# Side-chain swaps in a minibinder against a CheW-like protein

The target, a CheW-like domain-containing protein from Zetaproteobacteria: MSQMKTSRSRLLTCQVDNQWLALAVEELSEVVTPQRRTEMPLSPKSVNGLINLRGKILTELDIRKILELPPREDETLYRTIILEGLDGEGFGLTVDAVGEVINMQVENYESTPDSLNDCWKSVCHGVLKQDKGILIMLDVAKLIAKSMPEVPER

The starting minibinder, 69 residues long: MNPSVRMFKRFALENLRKWFRQNPGKTPKDFENMIKRMLAEVEDPGIKEIYEESLKVLQKLLAEYEAQQ

Computed backbone of the complex, before any changes:
């Protein structure tokens, strides 16, 4: 019990469209440089394709496409965060840049502000206040759900 | 079922309907042939397996699509 919240206190920072984000280190396995993609037909627009990471085949998602942001000016300048998936489903998430690992300071955490831009609001669980601005605390489950909306059942 | 095939299956039918709306005059066979051509160019054995499993799902979806026309 003593480690439940504090063991998830380390955060990886990353940047998308000049916005700094953070996610718990427990939600990722590694960060890699650009990988060769194989197109997957009939996939949602947010899916770049499939990548092979040392024999493990993963779906690569593009956070800019999930959020309907403009494409990167240089499509070669990105990093892929390998997310620990639920129930064995793993994903790669492309971001513009990866920053440092920091310790979460719980006193600086706030629930999602009503004034936050709607696109970021749709994929976060809160914000972390910093001296220089806020970190949007990425909600990986919301992000994946937004990337793969439910198909109508009938 | 492989997770990537499961992801494919979740979205394929709606995206298939969208594809035909955007490509009038194309037939289910035209679409299937396009996918088979893409599969032939896949070199990675693991990815090829996922493509092959997905093609089986697609063939069932195309049969359902044709039955509804």
């Amino acid at each position: 019990m003593s480690q439940m919240k504090t063991s998830r206190s380390r955060l990886l920072t990353c940047q998308v469209d000049n916005q700094w984000l953070a996610l718990a280190v427990e939600e990722l396995s590694e960060v890699v440089t650009p990988q060769r993609r194989t197109e997957m037909p009939l996939s949602p627009k947010s899916v770049n394709g499939l990548i092979n990471l040392r024999g493990k085949i993963l779906t690569e998602l593009d956070i800019r496409k999930i959020l309907e942001l403009p494409p990167r000016e240089d499509e070669t300048l990105y990093r892929t965060i390998i997310l620990e998936g639920l129930d064995g489903e793993g994903f790669g998430l492309t971001v513009d840049a990866v920053g440092e690992v920091i310790n979460m300071q719980v006193e600086n955490y706030e629930s999602t502000p009503d004034s936050l831009n709607d696109c970021w609001k749709s994929v976060c669980h809160g914000v972390l206040k910093q001296d220089k601005g806020i970190l949007i605390m990425l909600d990986v489950a919301k992000l994946i759900a937004k990337s793969m909306p439910e198909v109508p059942e009938r | 079922m492989n997770p990537s095939v499961r992801m494919f299956k979740r979205f394929a039918l709606e995206n298939l309907r969208k594809w035909f709306r955007q490509n009038p005059g194309k037939t289910p066979k035209d679409f299937e042939n396009m996918i088979k051509r893409m599969l032939a160019e896949v070199e990675d054995p693991g990815i090829k397996e996922i493509y092959e499993e997905s093609l089986k799902v697609l063939q069932k979806l195309l049969a359902e699509y044709e039955a509804q026309q």

The site on the target combines strand residues, including L50, N52, I57, T59 and F91, with a loop running through T38, E39, M40, P41, L42, S43 and P44. The acidic E89 and the stretch from M148 to P152 also lie within reach of the three-helix binder.

All structures and binding outcomes here are computed predictions, with no measured affinities to back them. Each mutant is built on and compared with the baseline, the best design up to that point.

## I47->R

The I47->R mutant scores far below the baseline and is dropped. In helix 3, the binder's I47 nestles against target T38, L50 and I57, whereas with arginine the calculation finds no reliable placement for the binder. A long, charged side chain probably cannot be accommodated on this largely nonpolar patch.

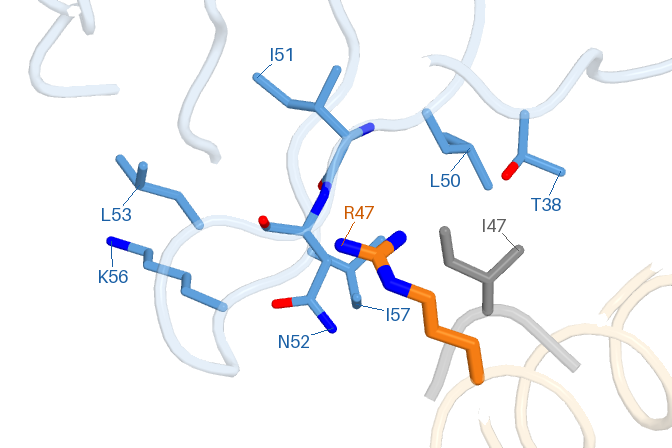
I47->R laid onto the earlier design's pose, with the old side chain gray, the new one orange, and target residues including T38, L50 and I57 blue. Dashes in these pictures mark polar contacts in a single prediction; the text goes by what most predictions agree on, which may be fewer bonds.

## Y51->F

Predicted binding is about the same with Y51->F, so tyrosine stays. This helix 3 residue touches target P41 and hydrogen-bonds to the backbone of E39. Phenylalanine lacks the hydroxyl for that bond but lies against target T38, M40 and P41, which suggests that ring packing can make up for it.

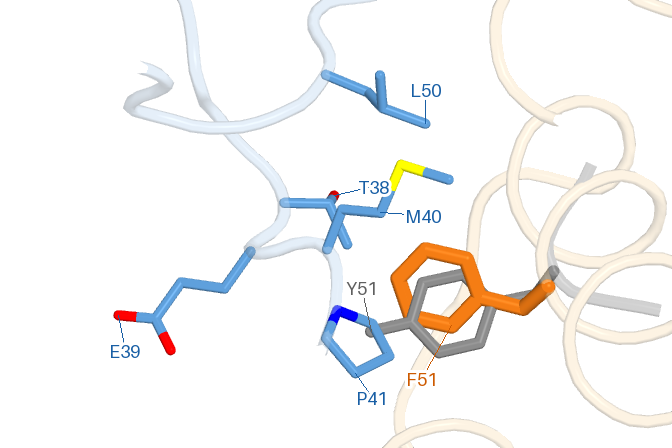
Y51->F beside target T38, E39, M40 and P41.

## F11->W

F11->W is favored by the calculation and enters the baseline. Phenylalanine at this helix 1 position meets target P44, M148 and P149. Tryptophan keeps P44 and M148 and trades P149 for M40, L42 and S43, while the binder's F8 gains contact with target P41. The larger indole ring seems to cover the loop more fully.

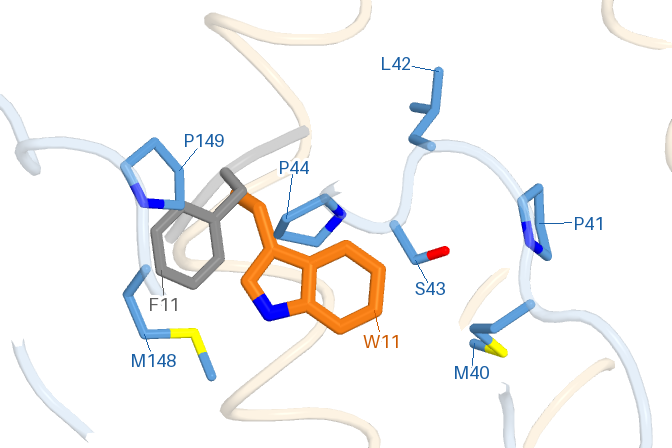
F11->W with target M40 to P44, M148 and P149.

## M7->E

M7->E is expected to reduce affinity and is not kept. Methionine, on helix 1, rests against target E89, F91 and M148. Glutamate retains the F91 contact but brings its negative charge close to E89, so repulsion is a likely cause.

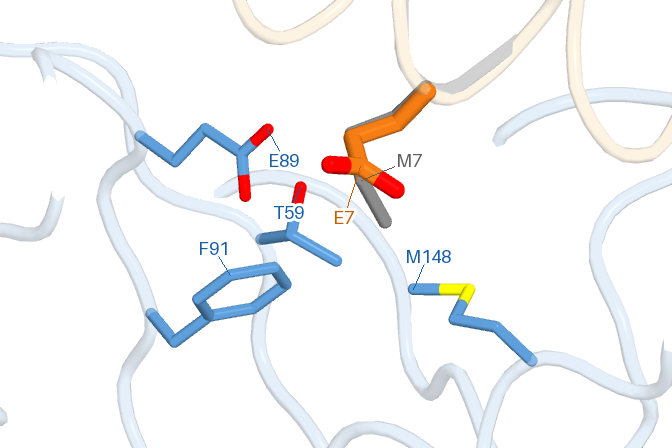
M7->E among target T59, E89, F91 and M148.

## W11->Q

With W11->Q, predicted binding is weaker, and the baseline keeps tryptophan. Glutamine still touches target P44 but gives up M40, L42, S43 and M148. It hydrogen-bonds to the backbone of target P149, and the binder's S4 gains a bond to target T59. These polar contacts apparently do not replace a broad aromatic surface.

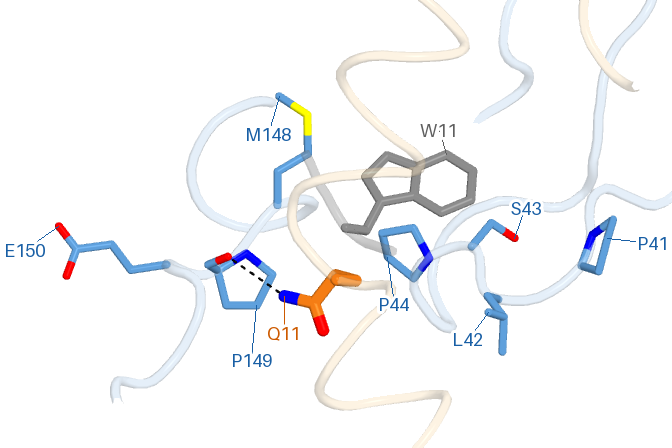
W11->Q near target L42, S43, P44, M148 and P149.

## R6->P + F8->W

The calculation disfavors R6->P + F8->W, and neither helix 1 swap is carried forward. Proline removes the salt bridge from the binder's R6 to target E89 and makes no lasting contact itself. At position 8, tryptophan keeps target M40 and exchanges packing against P41 for a hydrogen bond to its backbone.

The binder also shifts, and its P3, M7 and L16 lose touch with target E89, F91 and L42, respectively. Proline may distort the helix, or tryptophan may crowd the loop; this mutant cannot separate the effects.

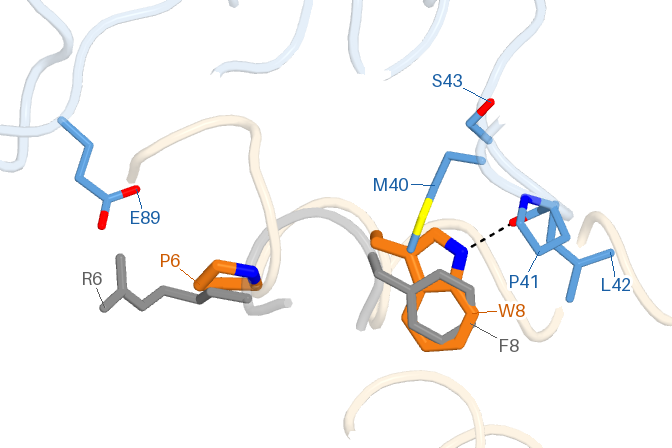
R6->P + F8->W with target M40, P41, L42 and E89.

## M7->Q

M7->Q scores far above the baseline and takes its place. Where methionine lies against target E89, F91 and M148, glutamine settles against T59 and hydrogen-bonds to it. A neutral amide plausibly suits this spot because it can pair with the threonine hydroxyl without the charge that glutamate brings near E89.

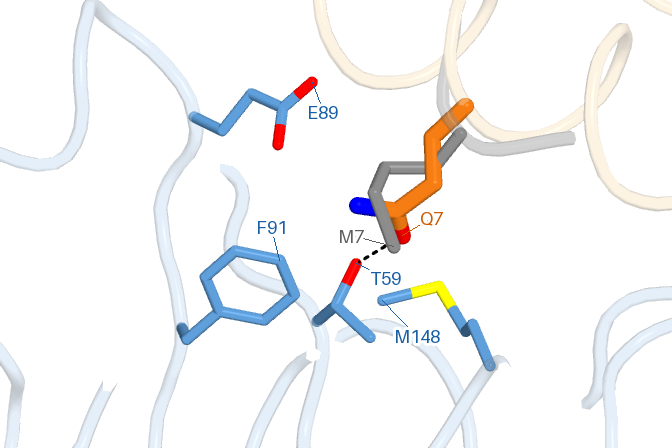
M7->Q among target T59, E89, F91 and M148.

## N15->E

Predicted binding is much weaker for N15->E, which is set aside. From helix 1, asparagine both touches target L42 and hydrogen-bonds to its backbone. Glutamate touches L42 and S43 without that bond, and the binder's F8, W11 and W19 lose contact with target P41, T59 and L42, respectively. The asparagine bond may help hold the helix in register with the loop.

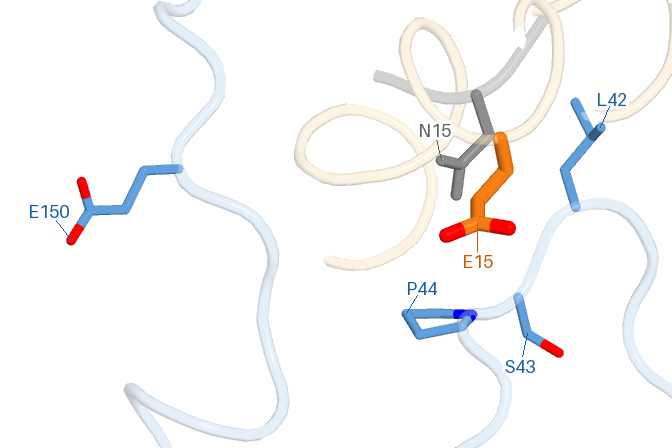
N15->E beside target L42, S43, P44 and E150.

## Q7->I + I35->L

Q7->I + I35->L is strongly disfavored by the calculation, leaving the baseline unchanged. Isoleucine at position 7 loses the bond to target T59 and takes up methionine's former contacts with E89, F91 and M148. The binder's R6 gains a salt bridge to target E89. In helix 2, leucine touches target P41 just as I35 does. The lost T59 bond is the likelier cause, given M7->Q, though a cost from leucine cannot be excluded.

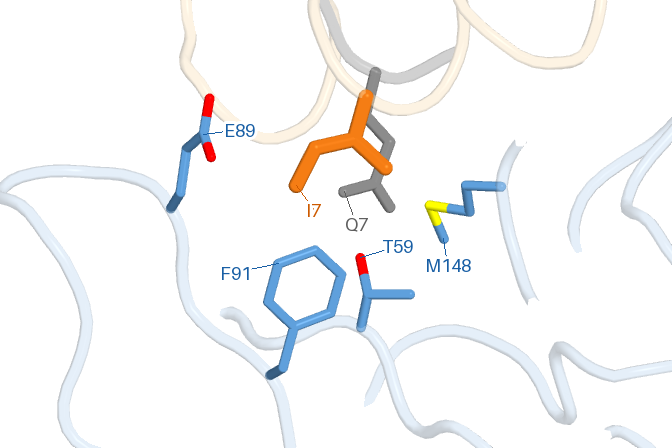
Q7->I with target T59, E89, F91 and M148.

## N15->D

N15->D is expected to reduce affinity sharply, so asparagine remains. Aspartate loses the backbone bond and only grazes target L42. The binder's L16 also loses L42, although W11 picks it up. Aspartate is nearly the size of asparagine but, like glutamate, has a negative charge and no amide donor, which points to chemistry more than length as the problem.

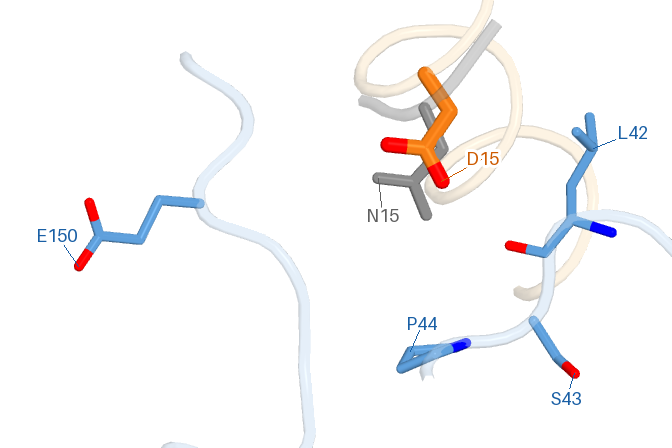
N15->D beside target L42, S43, P44 and E150.

## F8->Y

The F8->Y mutant scores far below the baseline and is discarded. Phenylalanine here spans target M40, P41 and L42, while tyrosine keeps only M40. New contacts from the binder's I50 to target L50 and from its Y51 to target E39 do not compensate. The added hydroxyl may be hard to fit against this nonpolar part of the loop.

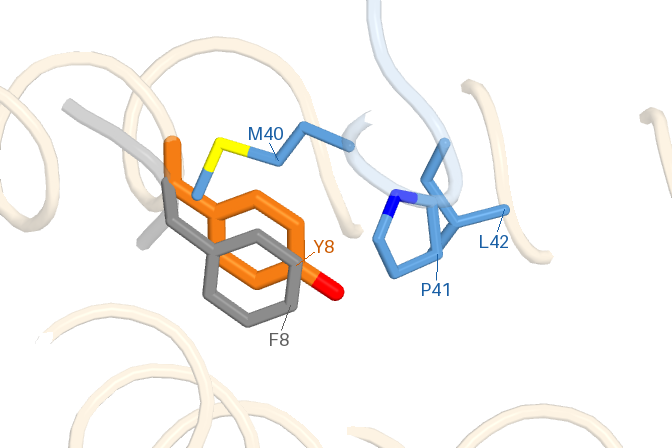
F8->Y with target M40, P41 and L42.

## A12->V + Y51->L

For A12->V + Y51->L, predicted binding is weaker, and neither swap is kept. In helix 1, valine sits against target L42, which alanine only brushes. Leucine at position 51 keeps target M40 but loses P41 and the E39 backbone bond.

Other contacts rearrange: the binder's W11 gains target L42, and its F31 and M34 gain P41, while its F8, M38 and V42 lose target L42, E39 and T38, respectively. Since phenylalanine is tolerated at position 51, losing the ring may matter, but neither swap is tested alone.

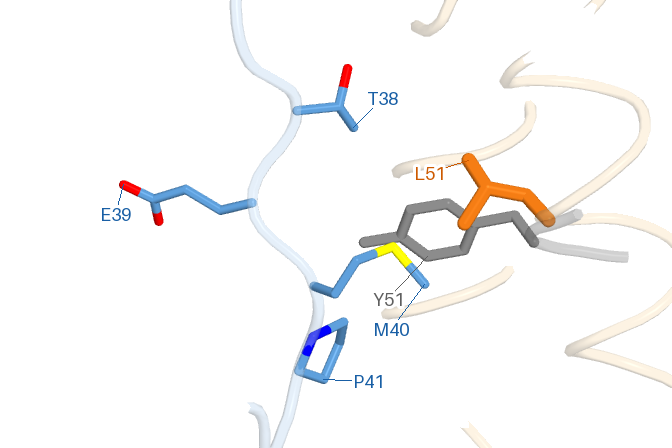
Y51->L beside target T38, E39, M40 and P41.

## W11->F

The calculation strongly disfavors W11->F, and tryptophan stays. Phenylalanine keeps target S43, P44 and M148 and adds L42, but no longer reaches M40, V47 or T59. The binder's F8, W19 and Y51 also lose contacts with the target loop. As in the forward swap, the larger ring appears to fill the site better.

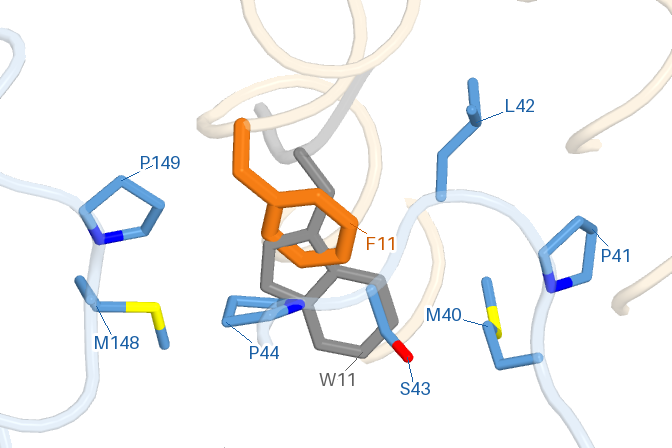
W11->F with target M40 to P44, M148 and P149.

## P3->H + E14->V

P3->H + E14->V scores about level with the baseline and is not adopted. Near the start of helix 1, histidine meets target G88 and E89, where proline just skims G88. Further along, the binder's E14 touches target E150 and V151 and bonds to the E150 backbone, despite their like charges. Valine instead contacts target P149 and P152. Gains and losses may cancel, or both swaps may matter little.

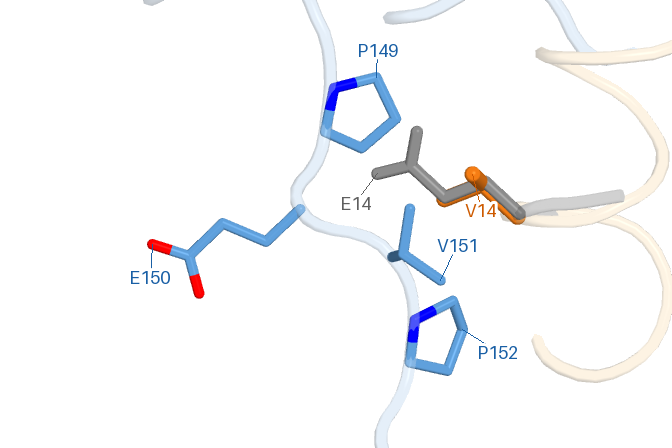
E14->V alongside target P149, E150, V151 and P152.

## R10->W

R10->W is expected to reduce affinity greatly and is left out. Arginine at this helix 1 position forms a salt bridge with target E89, which tryptophan gives up for contact with V151. The charge pair is probably worth more than the new nonpolar contact.

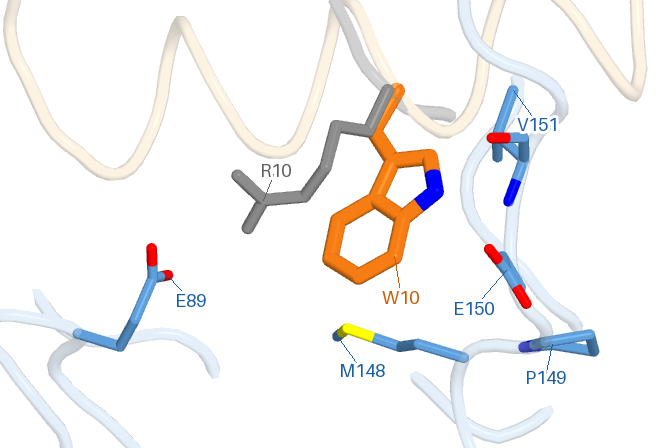
R10->W with target E89 and M148 to V151.

## S4->K + E14->A

S4->K + E14->A is expected to enhance affinity, and both swaps join the baseline. In helix 1, serine hardly reaches target I57. Lysine lies along I57 and L58 and hydrogen-bonds to T59 and the backbone of G90. Alanine at position 14 touches target P149, shedding both the E150 backbone bond and the like-charge pairing.

Meanwhile, the binder's F8 loses target M40 and L42, and its M38 loses target E39. Lysine's reach and reduced repulsion could each help, but their contributions are not isolated.

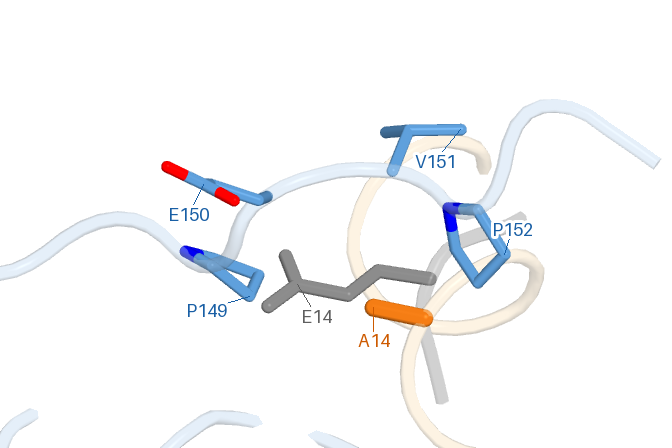
E14->A alongside target P149, E150, V151 and P152.

## The resulting design

The best design of the series: MNPKVRQFKRWALANLRKWFRQNPGKTPKDFENMIKRMLAEVEDPGIKEIYEESLKVLQKLLAEYEAQQ

It carries S4->K + M7->Q + F11->W + E14->A, scores far above the starting design, and has a confidently predicted interface.

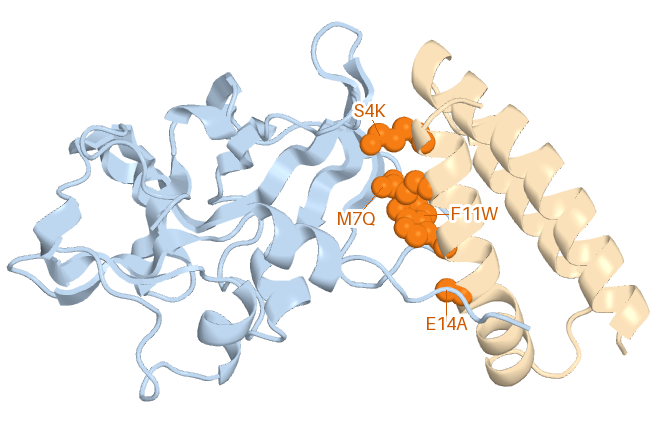
The whole final complex, with the target pale blue, the binder pale orange, and side chains that differ from the start as orange spheres.

## What this target wants from a binder

Along the target's M40 to P44 loop, the predictions favor close aromatic packing and a neutral hydrogen-bonding partner for the backbone. On the binder, that means tryptophan at 11, phenylalanine at 8 and asparagine at 15. Either tyrosine or phenylalanine serves at 51.

On the target's strands, they favor a nonpolar isoleucine at binder position 47, against L50 and I57, and glutamine at 7, bonded to T59. Arginine at 10 supplies a positive partner for target E89. Lysine at 4 and alanine at 14 are favored as a pair.

The predictions argue against acidic residues at binder positions 7 and 15, arginine at 47, tyrosine at 8, tryptophan at 10 and smaller side chains at 11. Proline at 6, isoleucine at 7 and leucine at 51 also call for caution, although each is disfavored only in company with another swap.